The target is a bacterial protein of the cold-shock DNA-binding family.

Target sequence: MLQEGKIKFFDSQKGFGFISPNEGNKDIFVHRNNVENLGFDQGLKDGEAVEFDVEETSKGLSAINVRSLA

Starting nanobody, numbered sequentially along the chain: QVQLVESGGGLVQAGDSLRLSCAASGRGFSYYDMGWFRQALGKEREFVAVIRWYNDDTYYTDSVKGRFTISRDNAKNTVYLQMNSLKPEDTAVYYCARVPPGLDDVEDYADNADYWGQGTQVTVSS

The predicted pose of the binder on its target:
């Protein structure tokens, strides 16, 4: 289910971050490996608009197929 | 760069309570798991408690369950350990640790912590 949101936090050394969805009330975890066209050691910037699908895991919601809309 | 600074340790008598604090610098405190570990003289460092970023789920080692409570205040970038009914066996240096989220097992927290505090001594006399 495709959604849109903005990057709220990204730790480029550890390769994870969080997306604030445009609709919804919980931040969504994202691993760097699920971000399209992201280079090694690179991250997404705070406030960067993204689209993504959401996967439910045993540890909570996780974003997949994440791509920048910039 | 992240710094973790523990405080609140001291010398107390068995049965007393003590509250440890760990102040964290840096961005994104609320997105990390936070843990407390301890090391008694001559022993390996052992897991005490962790509070997860997700839903603030908590886990404790068996010897402290019911006596210790981990909590966090994301607005103050601080994690706490409330230690009640202290025993001489709780004597140790207590360390705060920051752990990237996503680990399944608390046994993996020590090896995956990216920052550690310098520790605060807790001594419980009988």
């Amino acid at each position: 289910m495709l959604q849109e949101g903005k990057i709220k936090f990204f730790d480029s050394q550890k390769g994870f971050g969080f997306i604030s969805p445009n609709e919804g009330n919980k931040d969504i975890f994202v691993h760097r490996n699920n971000v399209e066209n992201l280079g090694f050691d690179q991250g997404l910037k705070d406030g960067e608009a993204v689209e993504f699908d959401v996967e439910e895991t045993s540890k909570g919601l996780s974003a997949i197929n994440v791509r920048s809309l910039a | 760069q992240v710094q973790l600074v523990e405080s609140g340790g001291g010398l107390v008598q068995a049965g007393d309570s003590l509250r440890l604090s760990c102040a964290a610098s840096g961005r994104g405190f609320s997105y990390y798991d936070m843990g407390w570990f301890r090391q008694a003289l001559g022993k390996e460092r052992e897991f005490v408690a962790v509070i997860r970023w997700y839903n603030d789920d908590t886990y404790y080692t068996d010897s402290v369950k019911g006596r210790f409570t981990i909590s966090r205040d994301n607005a103050k970038n601080t994690v706490y350990l409330q230690m009640n009914s202290l025993k001489p066996e709780d004597t140790a240096v207590y360390y705060c640790a920051r752990v990237p989220p996503g680990l399944d097992d608390v046994e993996d927290y020590a090896d995956n912590a990216d920052y550690w505090g310098q520790g605060t001594q807790v001594t419980v006399s009988s």

All structures and binding effects here come from computation, not measurement.

The first mutant pairs Arg27Asn with Tyr32Phe in the binder's CDR1 loop. Arg27 rests on target Phe9 and forms a salt bridge with Asp46, while Tyr32 touches target Phe9 and Phe16 and hydrogen-bonds to Asp11. My guess from the prediction is that the pair weakens binding, so the starting design remains the incumbent. No reliable pose emerges. Losing the charge, the hydroxyl or both could be responsible.

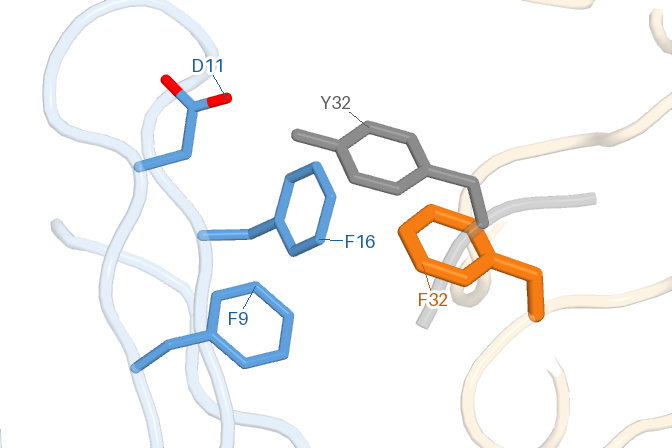
Tyr32Phe beside target Phe9, Asp11 and Phe16, with the old side chain gray, the new one orange and the target blue. In every panel, a dashed line is a polar contact in that particular model; a bond that most other predictions lack is treated as absent in the text.

Arg27Ile changes only the arginine that reaches target Phe9 and Asp46. Think of it as a predicted downgrade to binding. The complex again has no trustworthy pose, but isoleucine is short and uncharged, so it presumably cannot replace the salt bridge.

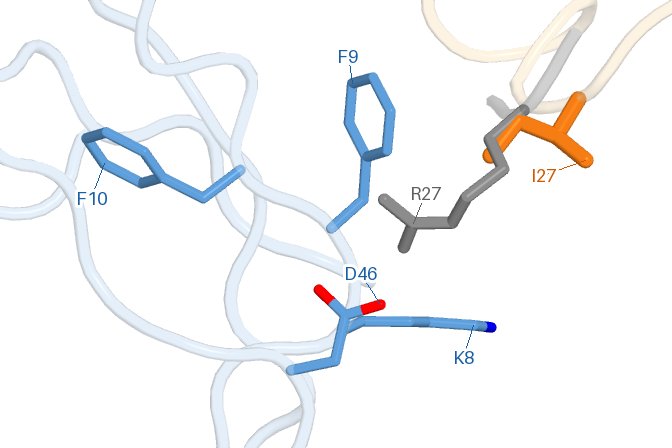
Arg27Ile with target Phe9 and Asp46.

In CDR3, Gly102Glu adds a side chain where the backbone hydrogen-bonds to target Lys59. In simulations, this mutant is predicted to bind about as favorably as the incumbent, which stays. The glutamate only grazes Lys59, and binder Asp104 loses its salt bridge to that lysine. An acid placed near a base does not necessarily pair with it.

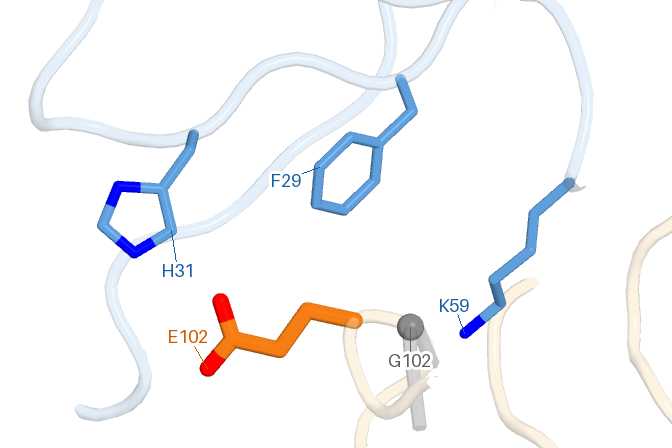
Gly102Glu with target Phe29, His31 and Lys59.

Next come Tyr31Lys and Pro101Val. In CDR1, Tyr31 lies against target Phe9, Phe18 and Asp27, hydrogen-bonding to the aspartate. In CDR3, Pro101 nestles against target Phe16, Phe18 and Phe29. What follows for predicted binding is impairment, with no dependable pose. Both swaps take a ring away from an aromatic surface, and either could be at fault.

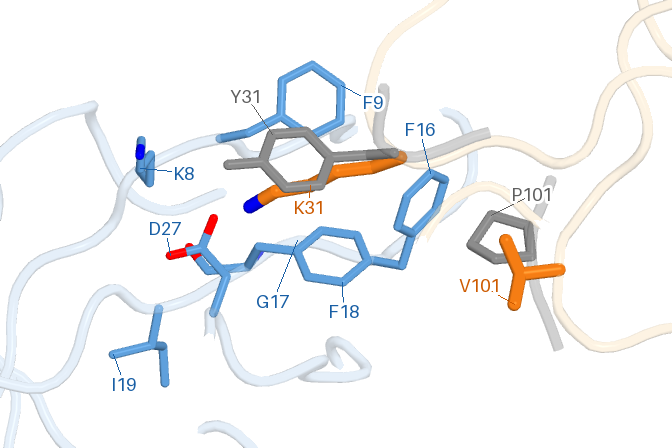
Tyr31Lys and Pro101Val, laid onto the earlier design's pose, near target Phe9, Phe16, Phe18 and Asp27.

Arg27Tyr and Tyr31Arg exchange the binder arginine that meets target Phe9 and Asp46 with the tyrosine that meets Phe9, Phe18 and Asp27. Here the exchange lowers predicted binding, and the model cannot place the binder with confidence. The loop's composition is unchanged, which suggests that the positions of its charge and ring matter.

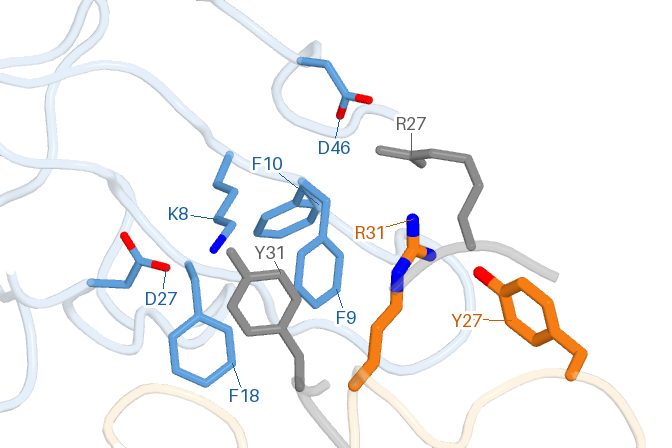
Tyr31Arg and Arg27Tyr with target Phe9, Phe18, Asp27 and Asp46.

Ser30Arg replaces a CDR1 serine with no lasting target contact, and Gly102His replaces the glycine whose backbone bonds to target Lys59. My guess, going by the model, is that they strengthen binding, and this mutant becomes the incumbent. Arg30 forms a salt bridge with target Asp27. His102 keeps the backbone bond, adds a hydrogen bond to the backbone of Lys59, and settles against Phe29 and Lys59. A polar ring plausibly suits this spot better than glutamate did, though the swaps share the credit.

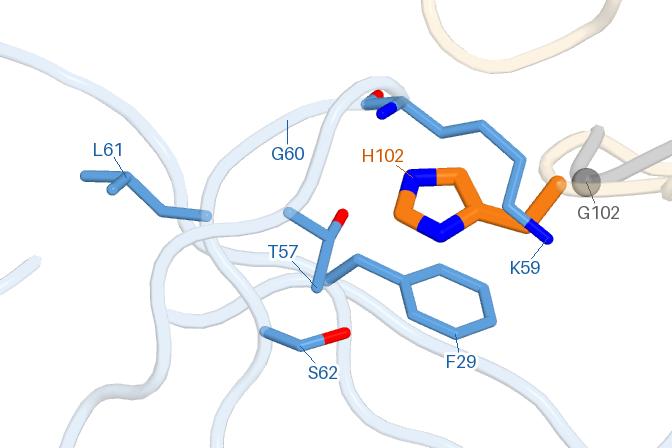
Gly102His with target Phe29, Lys59 and Gly60.

Tyr31Asp puts a small acid in place of the ring that touches target Phe9 and Phe18 and hydrogen-bonds to Asp27. Think of it as a large downgrade to computed binding. There is no credible pose to inspect, but aspartate would probably cover little of the phenylalanines and repel Asp27.

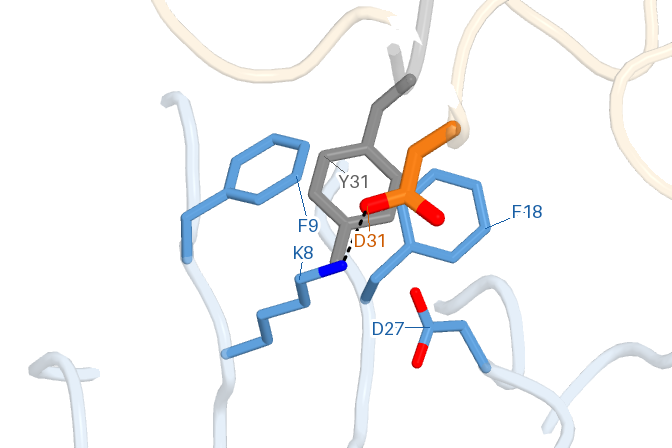
Tyr31Asp with target Phe9, Phe18 and Asp27.

Arg27Lys arrives with Asn112Tyr. Arg27 now hydrogen-bonds to the backbone of target Phe10 as well as meeting Phe9 and Asp46, while Asn112 in CDR3 just brushes target Lys14. In simulations, the mutant is predicted to bind less favorably than the incumbent. Lys27 merely skims Phe9, and Tyr112 finds no regular partner. Lysine keeps the charge but may need arginine's reach and broad tip to do the same job, although the tyrosine could also contribute to the loss.

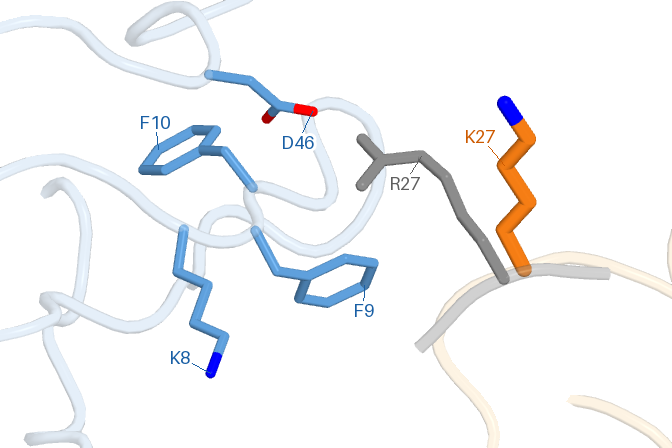
Arg27Lys with target Phe9, Phe10 and Asp46.

The binder is next changed by Gly28Glu in CDR1 and Arg52Gly in CDR2, where the old residues make only glancing contact with target Phe9 and Lys59, respectively. What follows for modelled binding is enhancement, and both swaps are carried forward. Glu28 leans on Phe9, which Arg27 leaves, and Gly52 has no persistent contact.

The backbone of target Lys59 gains a hydrogen bond from binder Trp53, and the backbones of binder Leu103 and Asn112 bond to Lys59 and Lys14, respectively. Meanwhile Lys59 loses its bond to the His102 backbone and its salt bridge with Asp104. Removing a bulky positive neighbor may let that lysine settle differently, but neither swap is tested alone.

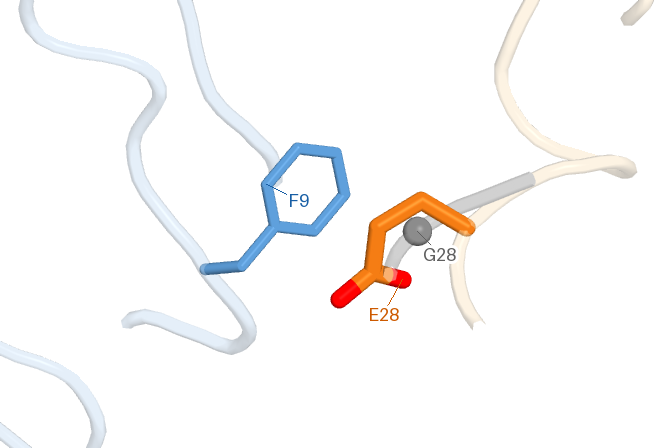
Gly28Glu beside target Phe9.

Asn112Glu alters the residue whose backbone now hydrogen-bonds to target Lys14. Here the swap lowers predicted binding. Glu112 hardly reaches the lysine and makes no salt bridge. Elsewhere, binder Leu103 moves onto target Phe29 and Lys59 and Arg30 pairs with Asp27, but His102 leaves Phe29, Tyr31 leaves Lys8, and Trp53 loses its hydrogen bond. The swap seems to disturb how the loops sit.

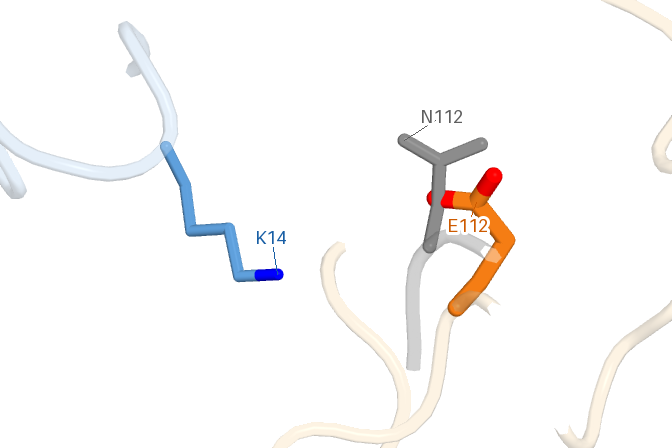
Asn112Glu beside target Lys14.

Tyr31Leu and His102Tyr come together. Tyr31 touches target Lys8, Phe9 and Phe18 and bonds to Asp27, while His102 touches Phe29 and Lys59 and bonds to the latter's backbone. My guess from the simulation is that the pair weakens predicted binding. Leu31 retains the packing except at Asp27, and Tyr102 lies on Phe16 and Phe29, but both hydrogen bonds vanish, as does binder Tyr32's bond to Asp11. Binder Arg30 and Asp33 gain salt bridges, though Arg30 also nears the positive Lys8. These gains apparently cannot repay the lost bonds.

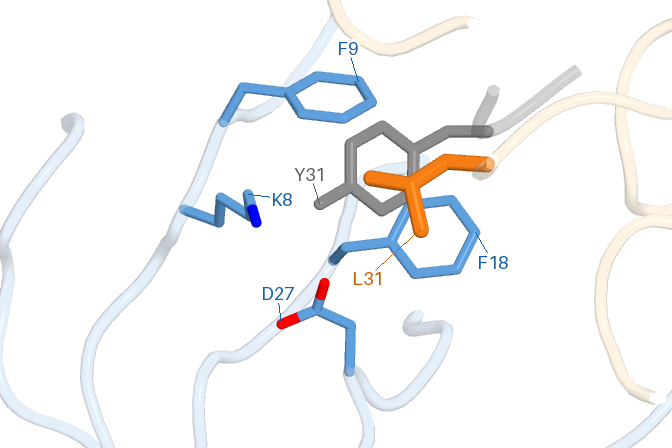
Tyr31Leu with target Lys8, Phe9, Phe18 and Asp27.

Trp53Tyr shrinks a CDR2 ring that sits on target Phe18 and hydrogen-bonds to the backbone of Lys59. Think of it as an expected upgrade to binding, which makes this mutant the incumbent. Tyr53 keeps the Phe18 contact and gives up the hydrogen bond. The smaller ring may fit more comfortably, but the contacts alone do not explain the gain.

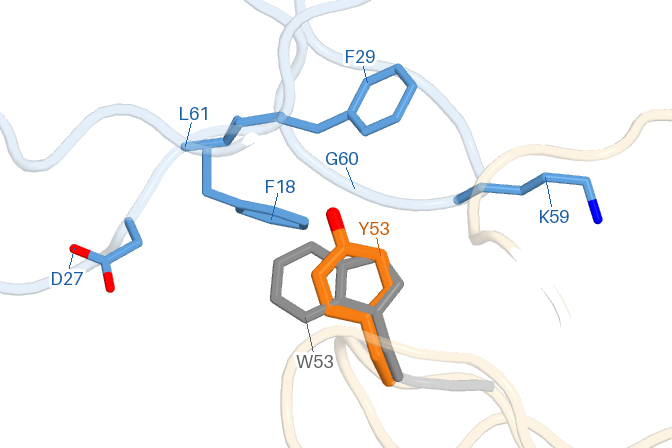
Trp53Tyr with target Phe18 and Lys59.

Pro101Ile replaces the proline set against target Phe16, Phe18 and Phe29. In simulations, this mutant is predicted to bind far less favorably than the incumbent and finds no convincing pose. Isoleucine is hydrophobic, like the valine tried earlier, so greasiness seems insufficient. Proline's compact ring probably both fits the aromatic cluster and holds CDR3 in shape.

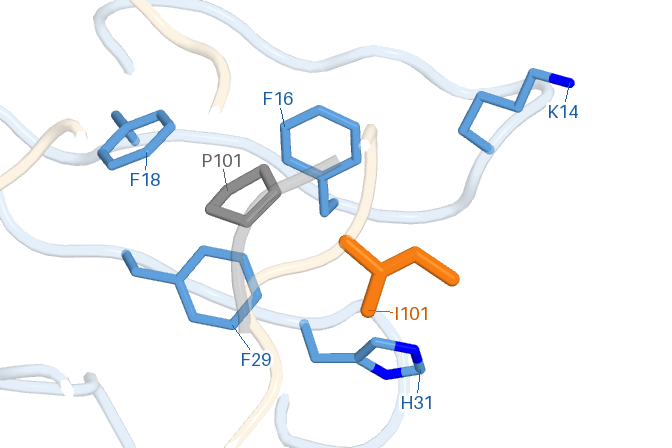
Pro101Ile with target Phe16, Phe18 and Phe29.

The binder now takes Tyr31Leu with Tyr54Val. Tyr31 contacts target Phe9, Phe18 and Asp27, and Tyr54 in CDR2 covers target Lys59 and Gly60. What follows for computed binding is impairment. Val54 keeps the same partners, whereas Leu31 touches only Lys8 and Phe18. Binder Tyr32 picks up Phe9, and Arg30 sits close to the like-charged Lys8. The missing Asp27 bond is a likely cost, though the smaller valine may matter too.

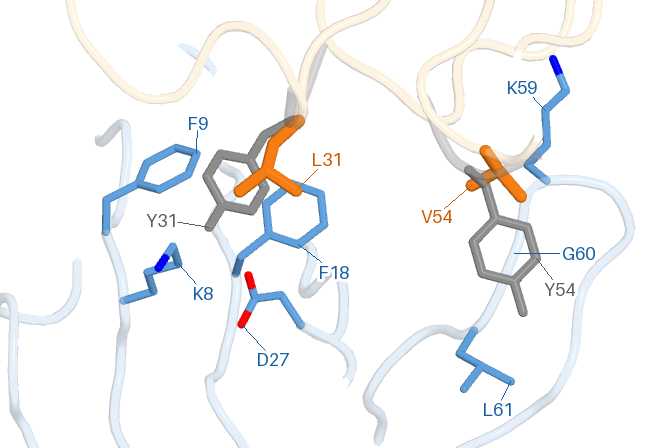
Tyr31Leu and Tyr54Val with target Lys8, Phe9, Phe18, Asp27, Lys59 and Gly60.

Tyr31Glu tries a longer acid at the position bridging target Phe9, Phe18 and Asp27. Here it lowers modelled binding. Glu31 still touches both phenylalanines and even forms a salt bridge with Lys8, but it brings negative charge up to Asp27, and binder His102 loses its bond to the Lys59 backbone. Trading a hydrogen bond for repulsion probably outweighs the new bridge.

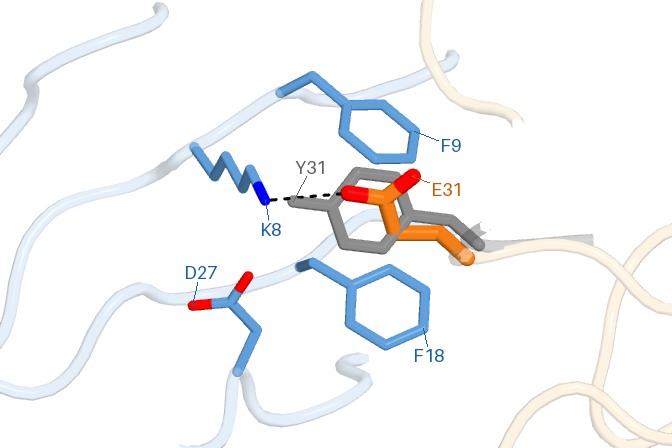
Tyr31Glu with target Lys8, Phe9, Phe18 and Asp27.

Tyr31Gln is paired with Tyr53Trp. Both binder tyrosines touch target Phe18, and Tyr31 also meets Phe9 and bonds to Asp27. My guess, based on the prediction, is that the pair greatly weakens binding. Yet Gln31 keeps both phenylalanine contacts and the Asp27 bond, and Trp53 regains its bond to the Lys59 backbone, although His102 slips off Gly60. The contacts explain little. Restoring tryptophan undoes an earlier gain, and glutamine may be a poor substitute for an aromatic face.

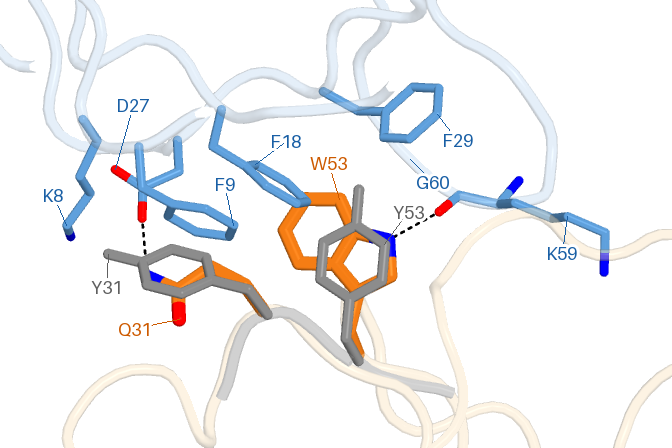
Tyr31Gln and Tyr53Trp with target Phe9, Phe18, Asp27 and Lys59.

Tyr32Lys removes the binder ring that rests on target Phe16 and hydrogen-bonds to Asp11. Think of it as a major downgrade to predicted binding, with no pose worth trusting. Lysine could in principle pair with Asp11, but the site seems to want a ring and a well-placed hydroxyl together.

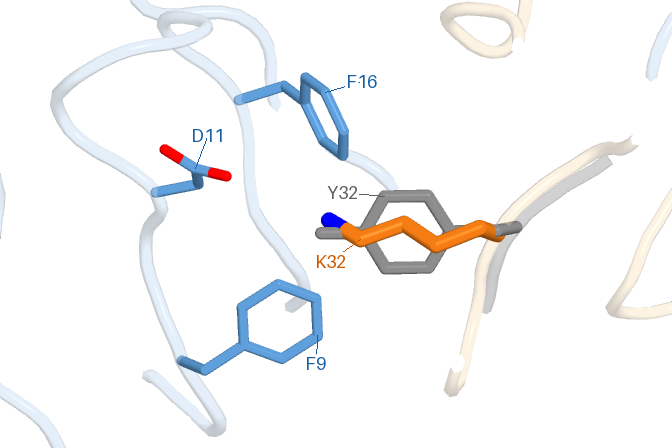
Tyr32Lys with target Phe9, Asp11 and Phe16.

Tyr54Trp enlarges the ring over target Lys59 and Gly60. In simulations, the mutant is predicted to bind less favorably than the incumbent. Trp54 extends to target Lys26 and Leu61, but binder His102 loses its hydrogen bond to the Lys59 backbone. The extra bulk may nudge the loop that both residues touch.

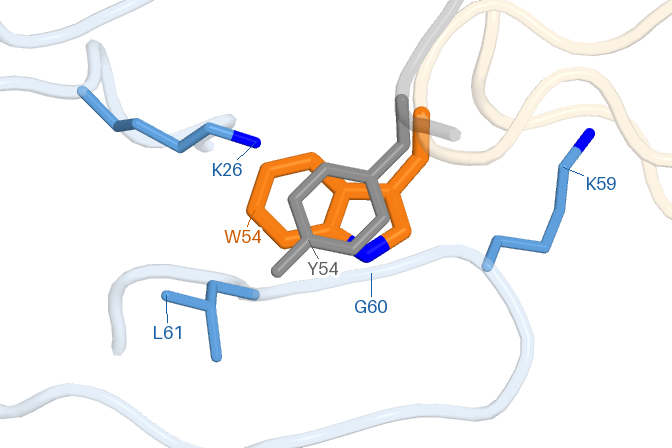
Tyr54Trp with target Lys26, Lys59, Gly60 and Leu61.

Glu28Gly and His102Gly restore the starting glycines. Glu28 leans on target Phe9, while His102 touches Phe29, Lys59 and Gly60 and bonds to the Lys59 backbone. Here the pair sharply lowers computed binding. Gly28 scarcely meets Phe9, and Gly102 offers only a backbone bond to Lys59. Binder Tyr54 leaves Lys59 and Asn112 loses its bond to Lys14, and Arg27's renewed salt bridge with Asp46 does not compensate. At least one of the removed side chains evidently matters.

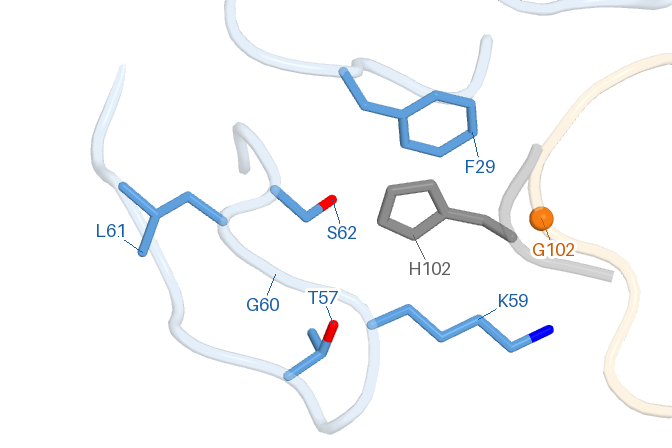
His102Gly with target Phe29, Lys59 and Gly60.

The best design overall is therefore the Trp53Tyr mutant, which also carries Gly28Glu, Ser30Arg, Arg52Gly and Gly102His. It is predicted to bind far better than the start, with moderate confidence in its modelled interface.

Final sequence: QVQLVESGGGLVQAGDSLRLSCAASGREFRYYDMGWFRQALGKEREFVAVIGYYNDDTYYTDSVKGRFTISRDNAKNTVYLQMNSLKPEDTAVYYCARVPPHLDDVEDYADNADYWGQGTQVTVSS

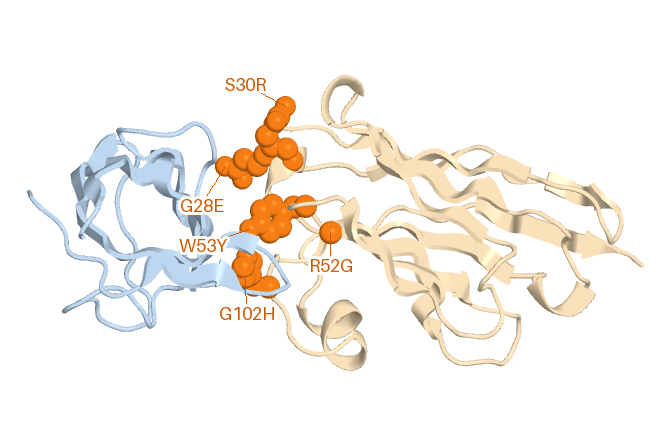
The final complex, with the target pale blue, the binder pale orange and side chains that differ from the start as orange spheres.

The predictions favor a binder that covers the target's Phe9, Phe16, Phe18 and Phe29 with rings and hydrogen-bonds to the polar groups around them. Binder positions 31 and 32 want tyrosine, whose ring meets the phenylalanines while its hydroxyl can reach target Asp27 or Asp11. Position 101 wants proline, with Pro100 beside it against target Lys14 and Phe16. At 53 and 54, tyrosine is preferred to tryptophan.

Histidine at binder position 102 links target Phe29 to the Lys59 backbone, and Glu28 covers Phe9, though their support comes from paired swaps, as does that for Arg30 and Gly52. Arg27 and Asn112 are worth keeping, since every mutant replacing them fared worse, even though Arg27 makes no steady contact in the final model.

The predictions argue against acids at binder position 31, lysine at 32, branched side chains at 101, and added bulk or charge chosen just to collect contacts. On this target, a new salt bridge or a wider footprint often accompanies weaker predicted binding when an existing hydrogen bond is lost.